The target was a DUF3662 domain-containing protein from Acanthopleuribacteraceae.

Target sequence: MFARFSKKPITIKELSEQVVRQVKRNAQTLMHRQVYYRYIEVFLSEADFEYWLPFRDQLIEQLKQELSRQIMNKDEPYQPVLDIFRAENNKTHISGGF

Starting antibody Fv, numbered sequentially along each chain: VH: EVQLQQSGPVLVKPGASVKISCKASGYDFTEEKMHWVRQSNGKSLEWIGRIKPRRGRVSYKHNFKDKASLTVDKSSSTAYMELHSLTSEDSAVYYCARDNFKYWGQGTTLTVSS VL: QAVVTQESALTTSPGETVTLTCRSSTGAITEDDGANWVQEKPDHLFTGLIAGITTRVPGVPARFSGSLIGDKAALTITGAQTEDEAIYFCALYDDNHWVFGGGTKLTVL

Structure prediction before any mutation:
Amino acid sequence: MFARFSKKPITIKELSEQVVRQVKRNAQTLMHRQVYYRYIEVFLSEADFEYWLPFRDQLIEQLKQELSRQIMNKDEPYQPVLDIFRAENNKTHISGGF
Amino acid sequence: EVQLQQSGPVLVKPGASVKISCKASGYDFTEEKMHWVRQSNGKSLEWIGRIKPRRGRVSYKHNFKDKASLTVDKSSSTAYMELHSLTSEDSAVYYCARDNFKYWGQGTTLTVSS
Amino acid sequence: QAVVTQESALTTSPGETVTLTCRSSTGAITEDDGANWVQEKPDHLFTGLIAGITTRVPGVPARFSGSLIGDKAALTITGAQTEDEAIYFCALYDDNHWVFGGGTKLTVL
Repeated sequence: MFARFSKKPITIKELSEQVVRQVKRNAQTLMHRQVYYRYIEVFLSEADFEYWLPFRDQLIEQLKQELSRQIMNKDEPYQPVLDIFRAENNKTHISGGF
Repeated sequence: EVQLQQSGPVLVKPGASVKISCKASGYDFTEEKMHWVRQSNGKSLEWIGRIKPRRGRVSYKHNFKDKASLTVDKSSSTAYMELHSLTSEDSAVYYCARDNFKYWGQGTTLTVSS
Repeated sequence: QAVVTQESALTTSPGETVTLTCRSSTGAITEDDGANWVQEKPDHLFTGLIAGITTRVPGVPARFSGSLIGDKAALTITGAQTEDEAIYFCALYDDNHWVFGGGTKLTVL
């Protein structure tokens, strides 16, 4: 159990797993193929955002690399647009759009 | 250093539209959401909406969705709020704010008077 | 729709510790809620103090801290100073909208 008074920042491994999971969970089947998010928004809690801010570009690049590795599109490499924002609800979460 | 510079005070008649600007500097304009808030007659603050500058995606509080239109000009790092069909009840000081209200513009006083 | 309730006014003295609270009508404020504190000084000078319940905005004096106390968000000023006389707003994120409280006027005598 994580200590209630000492929140550790989300790790890049944990965040990558959440992003990949969210993308796969929301994939749609259209005409016998999987369609994945074209736009990914990563919302970080205030504490996670402040922690990752100095490494924002590197974090984006690493998340994109992991997505490209785990989302295999037969026609072309998976290259979504990925943005990182401060979450309003102080909870790290992922959303996207097609 | 983050700075948000808003356009000057505006006096208009009922039924008019106005466009308030908020010029941002000291950060990458496309990487942070911009919020708009108003304060009527020194009273409570009302959140109007926010815009994500990279793609212009907006979210409005329900009662403002027909009153306000949020846009950005990325080349000038400027956010805009257009207010429509103004009435005296829209007289207020209007603010842009970013990073979930950490940094605020100086405010723009709007007076709607017949 | 949430109603955000704050004390209307509080009085303290220089050097004292004072705590302002922020309550939501829809339920307890938790670690996963958006809760921010903003200071308004004369001539509409707004500055953010606390975001994400506990995270101090860069440049804000260390005497300002944010926390949860029971089901409320709290702003504590440890060792209040005369320049802390201001109006303090709480903003809560609820159902994709931000809602501000009515503000607490803090007087430092």

All structures and binding effects here were computed, so they are informed guesses rather than measurements.

## Step 1: Heavy-chain positions 33 and 99

The first step changed K to M at heavy-chain position 33 (CDR-H1) and D to S at heavy-chain position 99 (CDR-H3). K33 lay against target F85 and E88, with a salt bridge to E88 and a hydrogen bond to the R86 backbone. D99 formed a salt bridge with target R86.

Under these changes, predicted binding was better, and both were carried forward. M33 still rested on F85 and E88, S99 only grazed R86, and heavy-chain E32 gained contact with target F49. Methionine may suit the aromatic F85 better than a charged side chain, though neither change was tested alone.

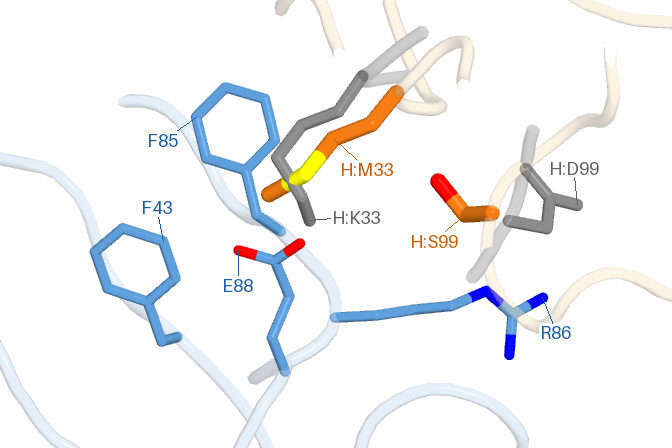
Heavy-chain K to M at 33 and D to S at 99 near target F43, F85, R86 and E88, with old side chains gray, new ones orange and target residues blue. The close-ups each come from a single predicted structure, whose polar contacts are dashed; the text counts only contacts that most of the models share.

## Step 2: Light-chain position 34

Next came G to R at light-chain position 34 (CDR-L1), where the glycine skimmed the target's E88, N89 and N90 loop.

This change hurt predicted binding badly and was dropped. The complex could no longer be placed reliably. Arginine might seem a natural partner for E88, but there was probably no room for it.

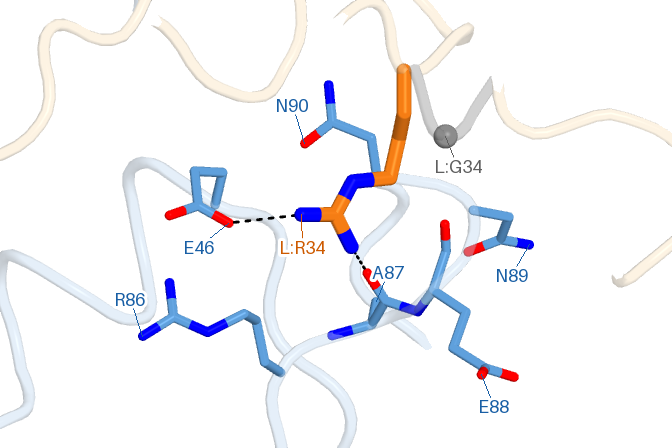
G to R at light-chain position 34, near target E46 and R86 through N90.

## Step 3: Heavy-chain position 55

R to I at heavy-chain position 55 (CDR-H2) replaced a residue that formed a salt bridge with target D83.

Predicted binding went down, so R55 stayed. Isoleucine made only faint contact with target E41, D83 and F85. A short, nonpolar side chain apparently offered little to these acidic strands.

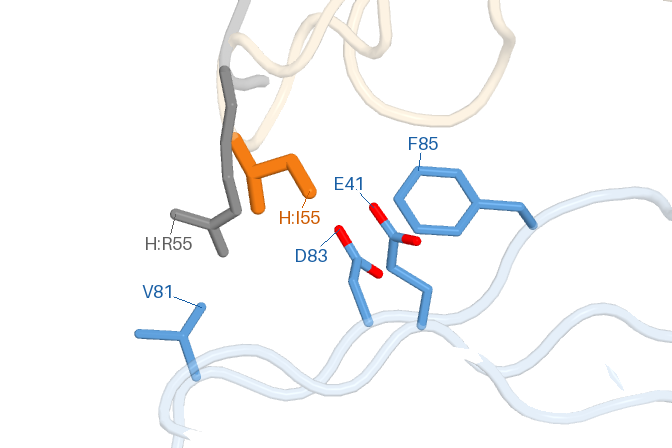
R to I at heavy-chain position 55, near target E41, V81, D83 and F85.

## Step 4: Light-chain positions 33 and 98

This step paired D to S at light-chain position 33 (CDR-L1) with W to Y at light-chain position 98 (CDR-L3). D33 brushed target N89 and N90, while W98 pressed against target E88 and hydrogen-bonded to it.

The model said the pair weakened the interface, and neither was kept. Y98 preserved the interactions with E88, and S33 still brushed N89. The contacts did not explain the loss or show which change caused it.

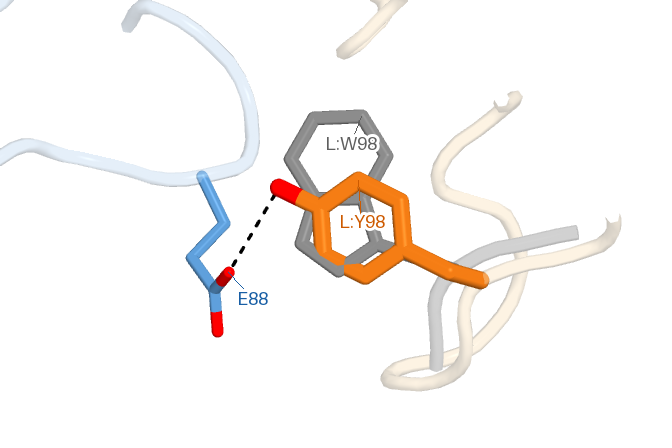
W to Y at light-chain position 98, beside target E88.

## Step 5: Heavy-chain position 32

E to D at heavy-chain position 32 (CDR-H1) shortened a side chain that lay against target F49 and formed a salt bridge with R86.

With aspartate, predicted binding was worse, and E32 remained. The salt bridge survived, but the F49 contact disappeared. Glutamate's extra carbon probably let it serve both partners.

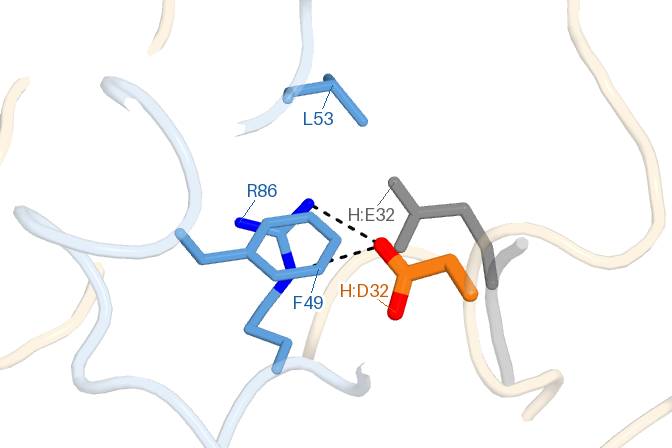
E to D at heavy-chain position 32, near target F49, L53 and R86.

## Step 6: Heavy-chain position 54

Here the change was R to P at heavy-chain position 54 (CDR-H2). The arginine formed a salt bridge with target D83 but also sat near the positive target R56.

The swap helped predicted binding and joined the best design so far. Proline nestled against D83 and F85, and heavy-chain M33 gained contact with target F43. Closer packing and relief from charge repulsion may have outweighed the lost salt bridge.

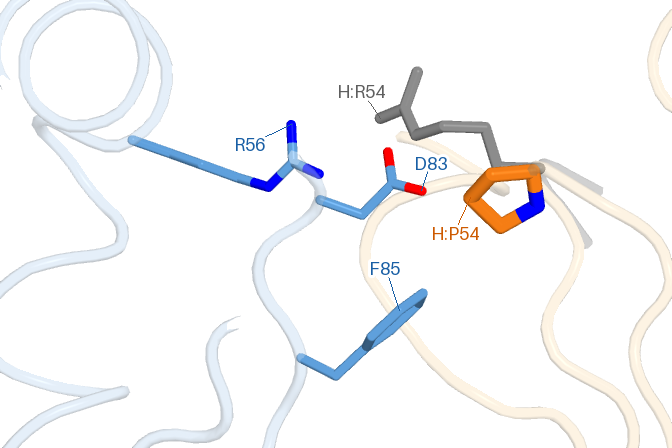
R to P at heavy-chain position 54, near target R56, D83 and F85.

## Step 7: Heavy-chain position 54 again

P to M at heavy-chain position 54 replaced the ring resting on target D83 and F85.

Predicted binding fell, so proline stayed. Methionine lost F85 and hardly reached D83. Since it was also uncharged, proline's advantage over it probably came from a compact shape or a stiffer loop.

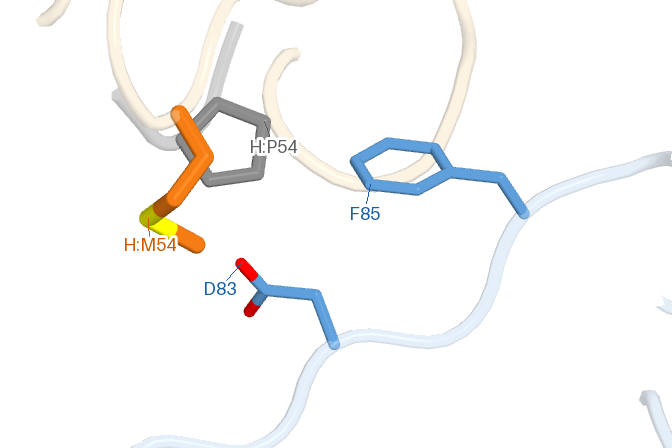
P to M at heavy-chain position 54, near target D83 and F85.

## Step 8: Light-chain position 32

D to Y at light-chain position 32 (CDR-L1) altered a residue that only grazed target N89, N90 and K91.

The model said this strengthened the interface, and Y32 entered the best design so far. Tyrosine itself just brushed N89 and K91. Elsewhere, heavy-chain E31 gained a salt bridge with target R56, while heavy-chain K102 lost its bridges to E46 and E50. These mixed shifts gave no clear explanation.

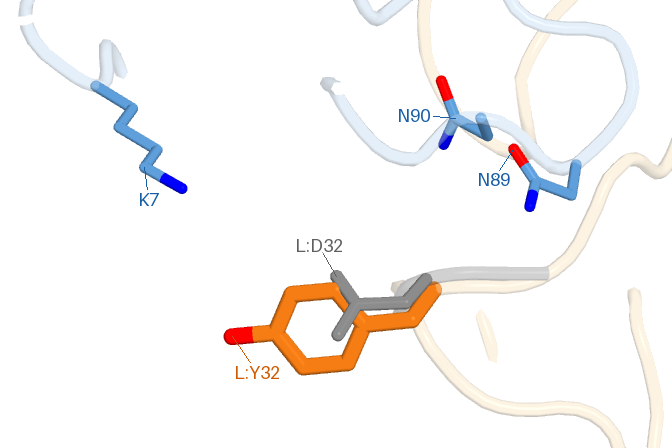
D to Y at light-chain position 32, near target K7, N89 and N90.

## Step 9: Heavy-chain position 33 and light-chain position 55

This step combined M to R at heavy-chain position 33 with T to Y at light-chain position 55 (CDR-L2). M33 sat against target F43, F85 and E88, and T55 against target E46.

Under this pair, predicted binding was far worse, and both were discarded. No dependable binding arrangement emerged. A charge beside the phenylalanines or a bulky ring beside E46 could each have been responsible.

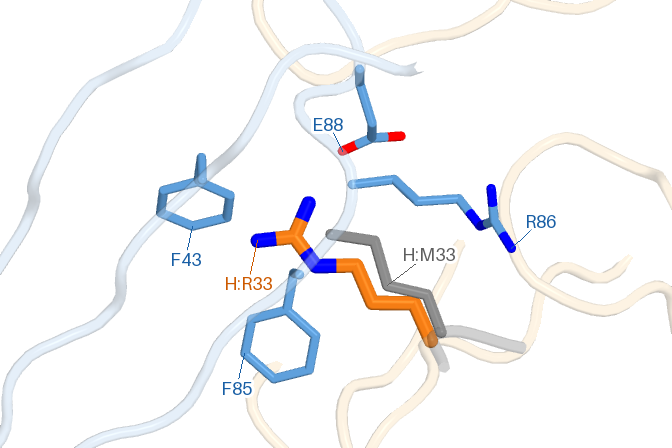
M to R at heavy-chain position 33, with the variant overlaid on the earlier pose near target F43, F85, R86 and E88.

## Step 10: Light-chain position 33

D to A at light-chain position 33 trimmed a side chain in light contact with target N89 and N90.

This severely hurt predicted binding, so D33 was retained. Alanine brushed the same residues, but heavy-chain M33 lost target F85 and heavy-chain P54 lost D83. The aspartate may have supported its loop's shape, which would also fit the decline when serine was tried in step 4.

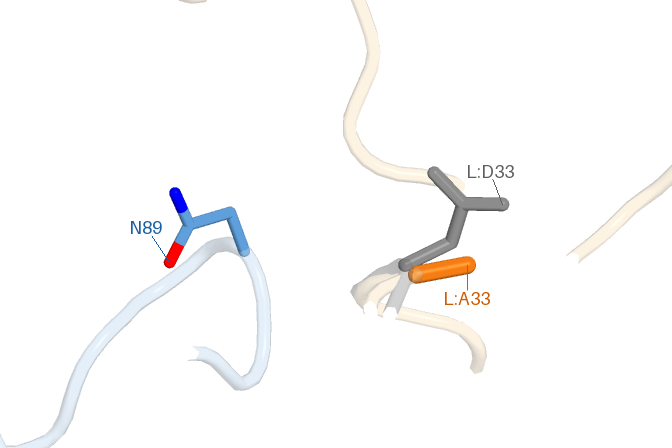
D to A at light-chain position 33, beside target N89.

## Step 11: Light-chain position 93

The next change was Y to K at light-chain position 93 (CDR-L3), whose ring lay against target E88 and N89.

Predicted binding dropped sharply, and the change was rejected. Lysine formed a salt bridge with E88, but the ring's packing vanished, as did the bridge from heavy-chain R50 to E88. The new charge seemingly displaced an existing partner while sacrificing a broad contact surface.

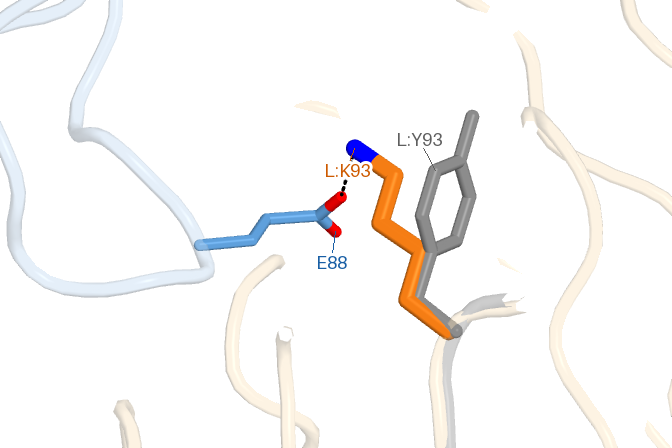
Y to K at light-chain position 93 beside target E88, with the old binder overlaid on the new pose.

## Step 12: Light-chain position 93 again

Y to W at light-chain position 93 offered target E88 and N89 a larger ring than the tyrosine lying against them.

The model said this left the interface about as strong as before, so Y93 stayed. Tryptophan covered the same residues, although heavy-chain M33 lost contact with E88. Together with the lysine result, this suggested that an aromatic face mattered more than which ring supplied it.

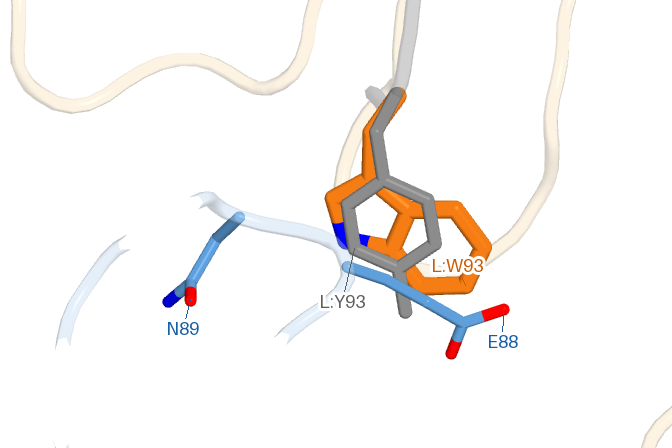
Y to W at light-chain position 93, beside target E88 and N89.

## Step 13: Light-chain positions 31 and 51

This step made E to L at light-chain position 31 (CDR-L1) and A to T at light-chain position 51 (framework). E31 skimmed target N90, and A51 sat against target E46.

With these changes, predicted binding was worse, and neither was kept. L31 reached target F5 and made a backbone hydrogen bond to N90, while T51 stayed against E46. However, heavy-chain E31 lost its salt bridge with target R56. Either change might have nudged the binder enough to cost contacts elsewhere.

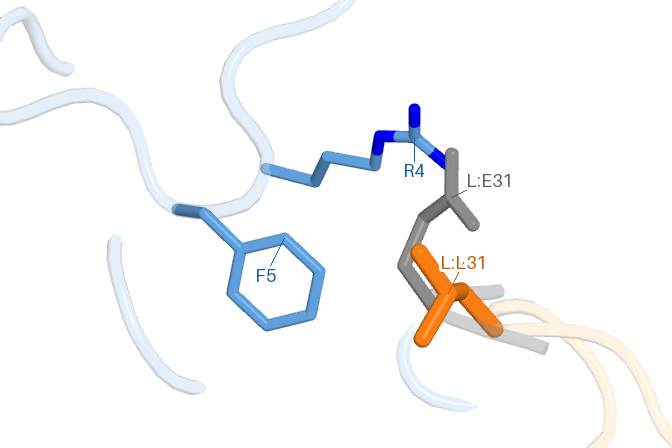
E to L at light-chain position 31, near target R4 and F5.

## Step 14: Heavy-chain position 99

S to T at heavy-chain position 99 added a methyl group to a residue that scarcely contacted target R86.

This did major harm to predicted binding, so serine remained. Threonine pressed against R86, while heavy-chain E32 lost target F49 and heavy-chain R55 lost its contact with Y39. The branched side chain may have crowded R86 and disturbed the surrounding fit.

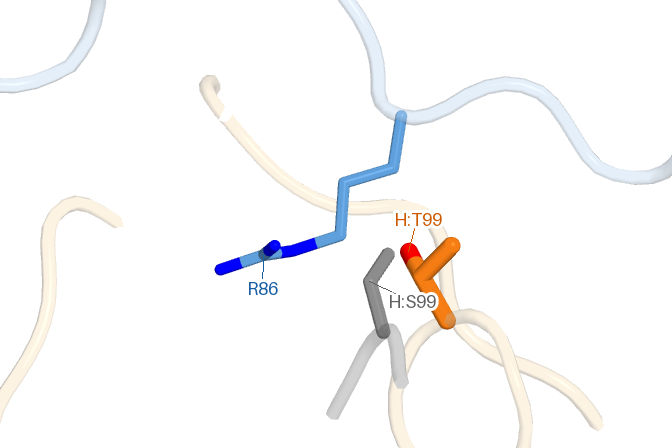
S to T at heavy-chain position 99, beside target R86.

## Step 15: Light-chain position 51

A to K at light-chain position 51 put a long, positive side chain where alanine had rested against target E46.

Predicted binding went down steeply, and A51 was retained. Lysine formed a salt bridge with E46 but also approached the positive target R86. The binder shifted, and heavy-chain E32 lost target F49. Bulk and repulsion probably outweighed the new attraction.

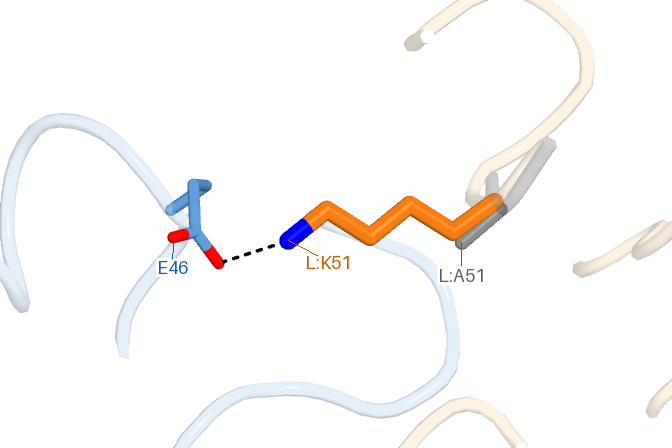
A to K at light-chain position 51 beside target E46, with the old binder overlaid on the new pose.

## The resulting design

The best design overall came from step 8, carrying heavy-chain M33, P54 and S99 and light-chain Y32. Its predicted binding was far better than that of the start, with a confidently modelled interface.

Final sequence: VH: EVQLQQSGPVLVKPGASVKISCKASGYDFTEEMMHWVRQSNGKSLEWIGRIKPPRGRVSYKHNFKDKASLTVDKSSSTAYMELHSLTSEDSAVYYCARSNFKYWGQGTTLTVSS VL: QAVVTQESALTTSPGETVTLTCRSSTGAITEYDGANWVQEKPDHLFTGLIAGITTRVPGVPARFSGSLIGDKAALTITGAQTEDEAIYFCALYDDNHWVFGGGTKLTVL

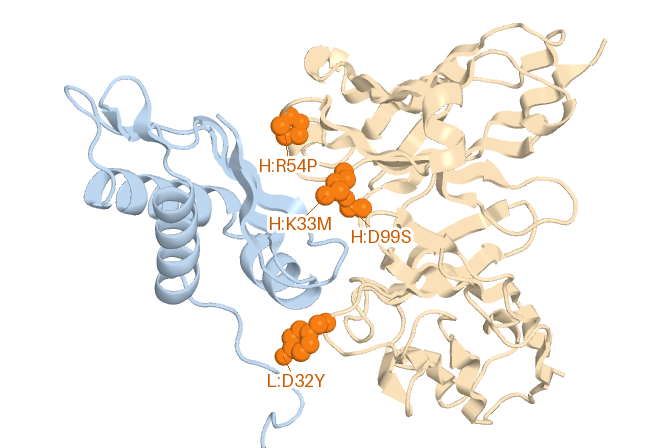
The whole final complex, with the target pale blue, the binder pale orange and side chains that differ from the start as orange spheres.

## What this target wants

On the target's strands, the predictions favored nonpolar packing: methionine at heavy-chain 33 against F43 and F85, and proline at heavy-chain 54 against D83 and F85. Around these, heavy-chain K52 paired with target E41 and R55 lay against Y39. Heavy-chain E31 paired with target R56, and position 32 did better with a glutamate long enough to reach both F49 and R86.

At the target's E88 loop, they favored an aromatic ring at light-chain 93, alongside light-chain W98 and the salt bridge from heavy-chain R50. Nearby, they preferred light-chain Y32 and D33, despite little direct contact.

They also favored keeping small residues at light-chain 34 and 51 and heavy-chain 99. The main things to avoid were extra bulk at those positions and new positive charges near target E46 or E88, where even a successful salt bridge came with much weaker predicted binding.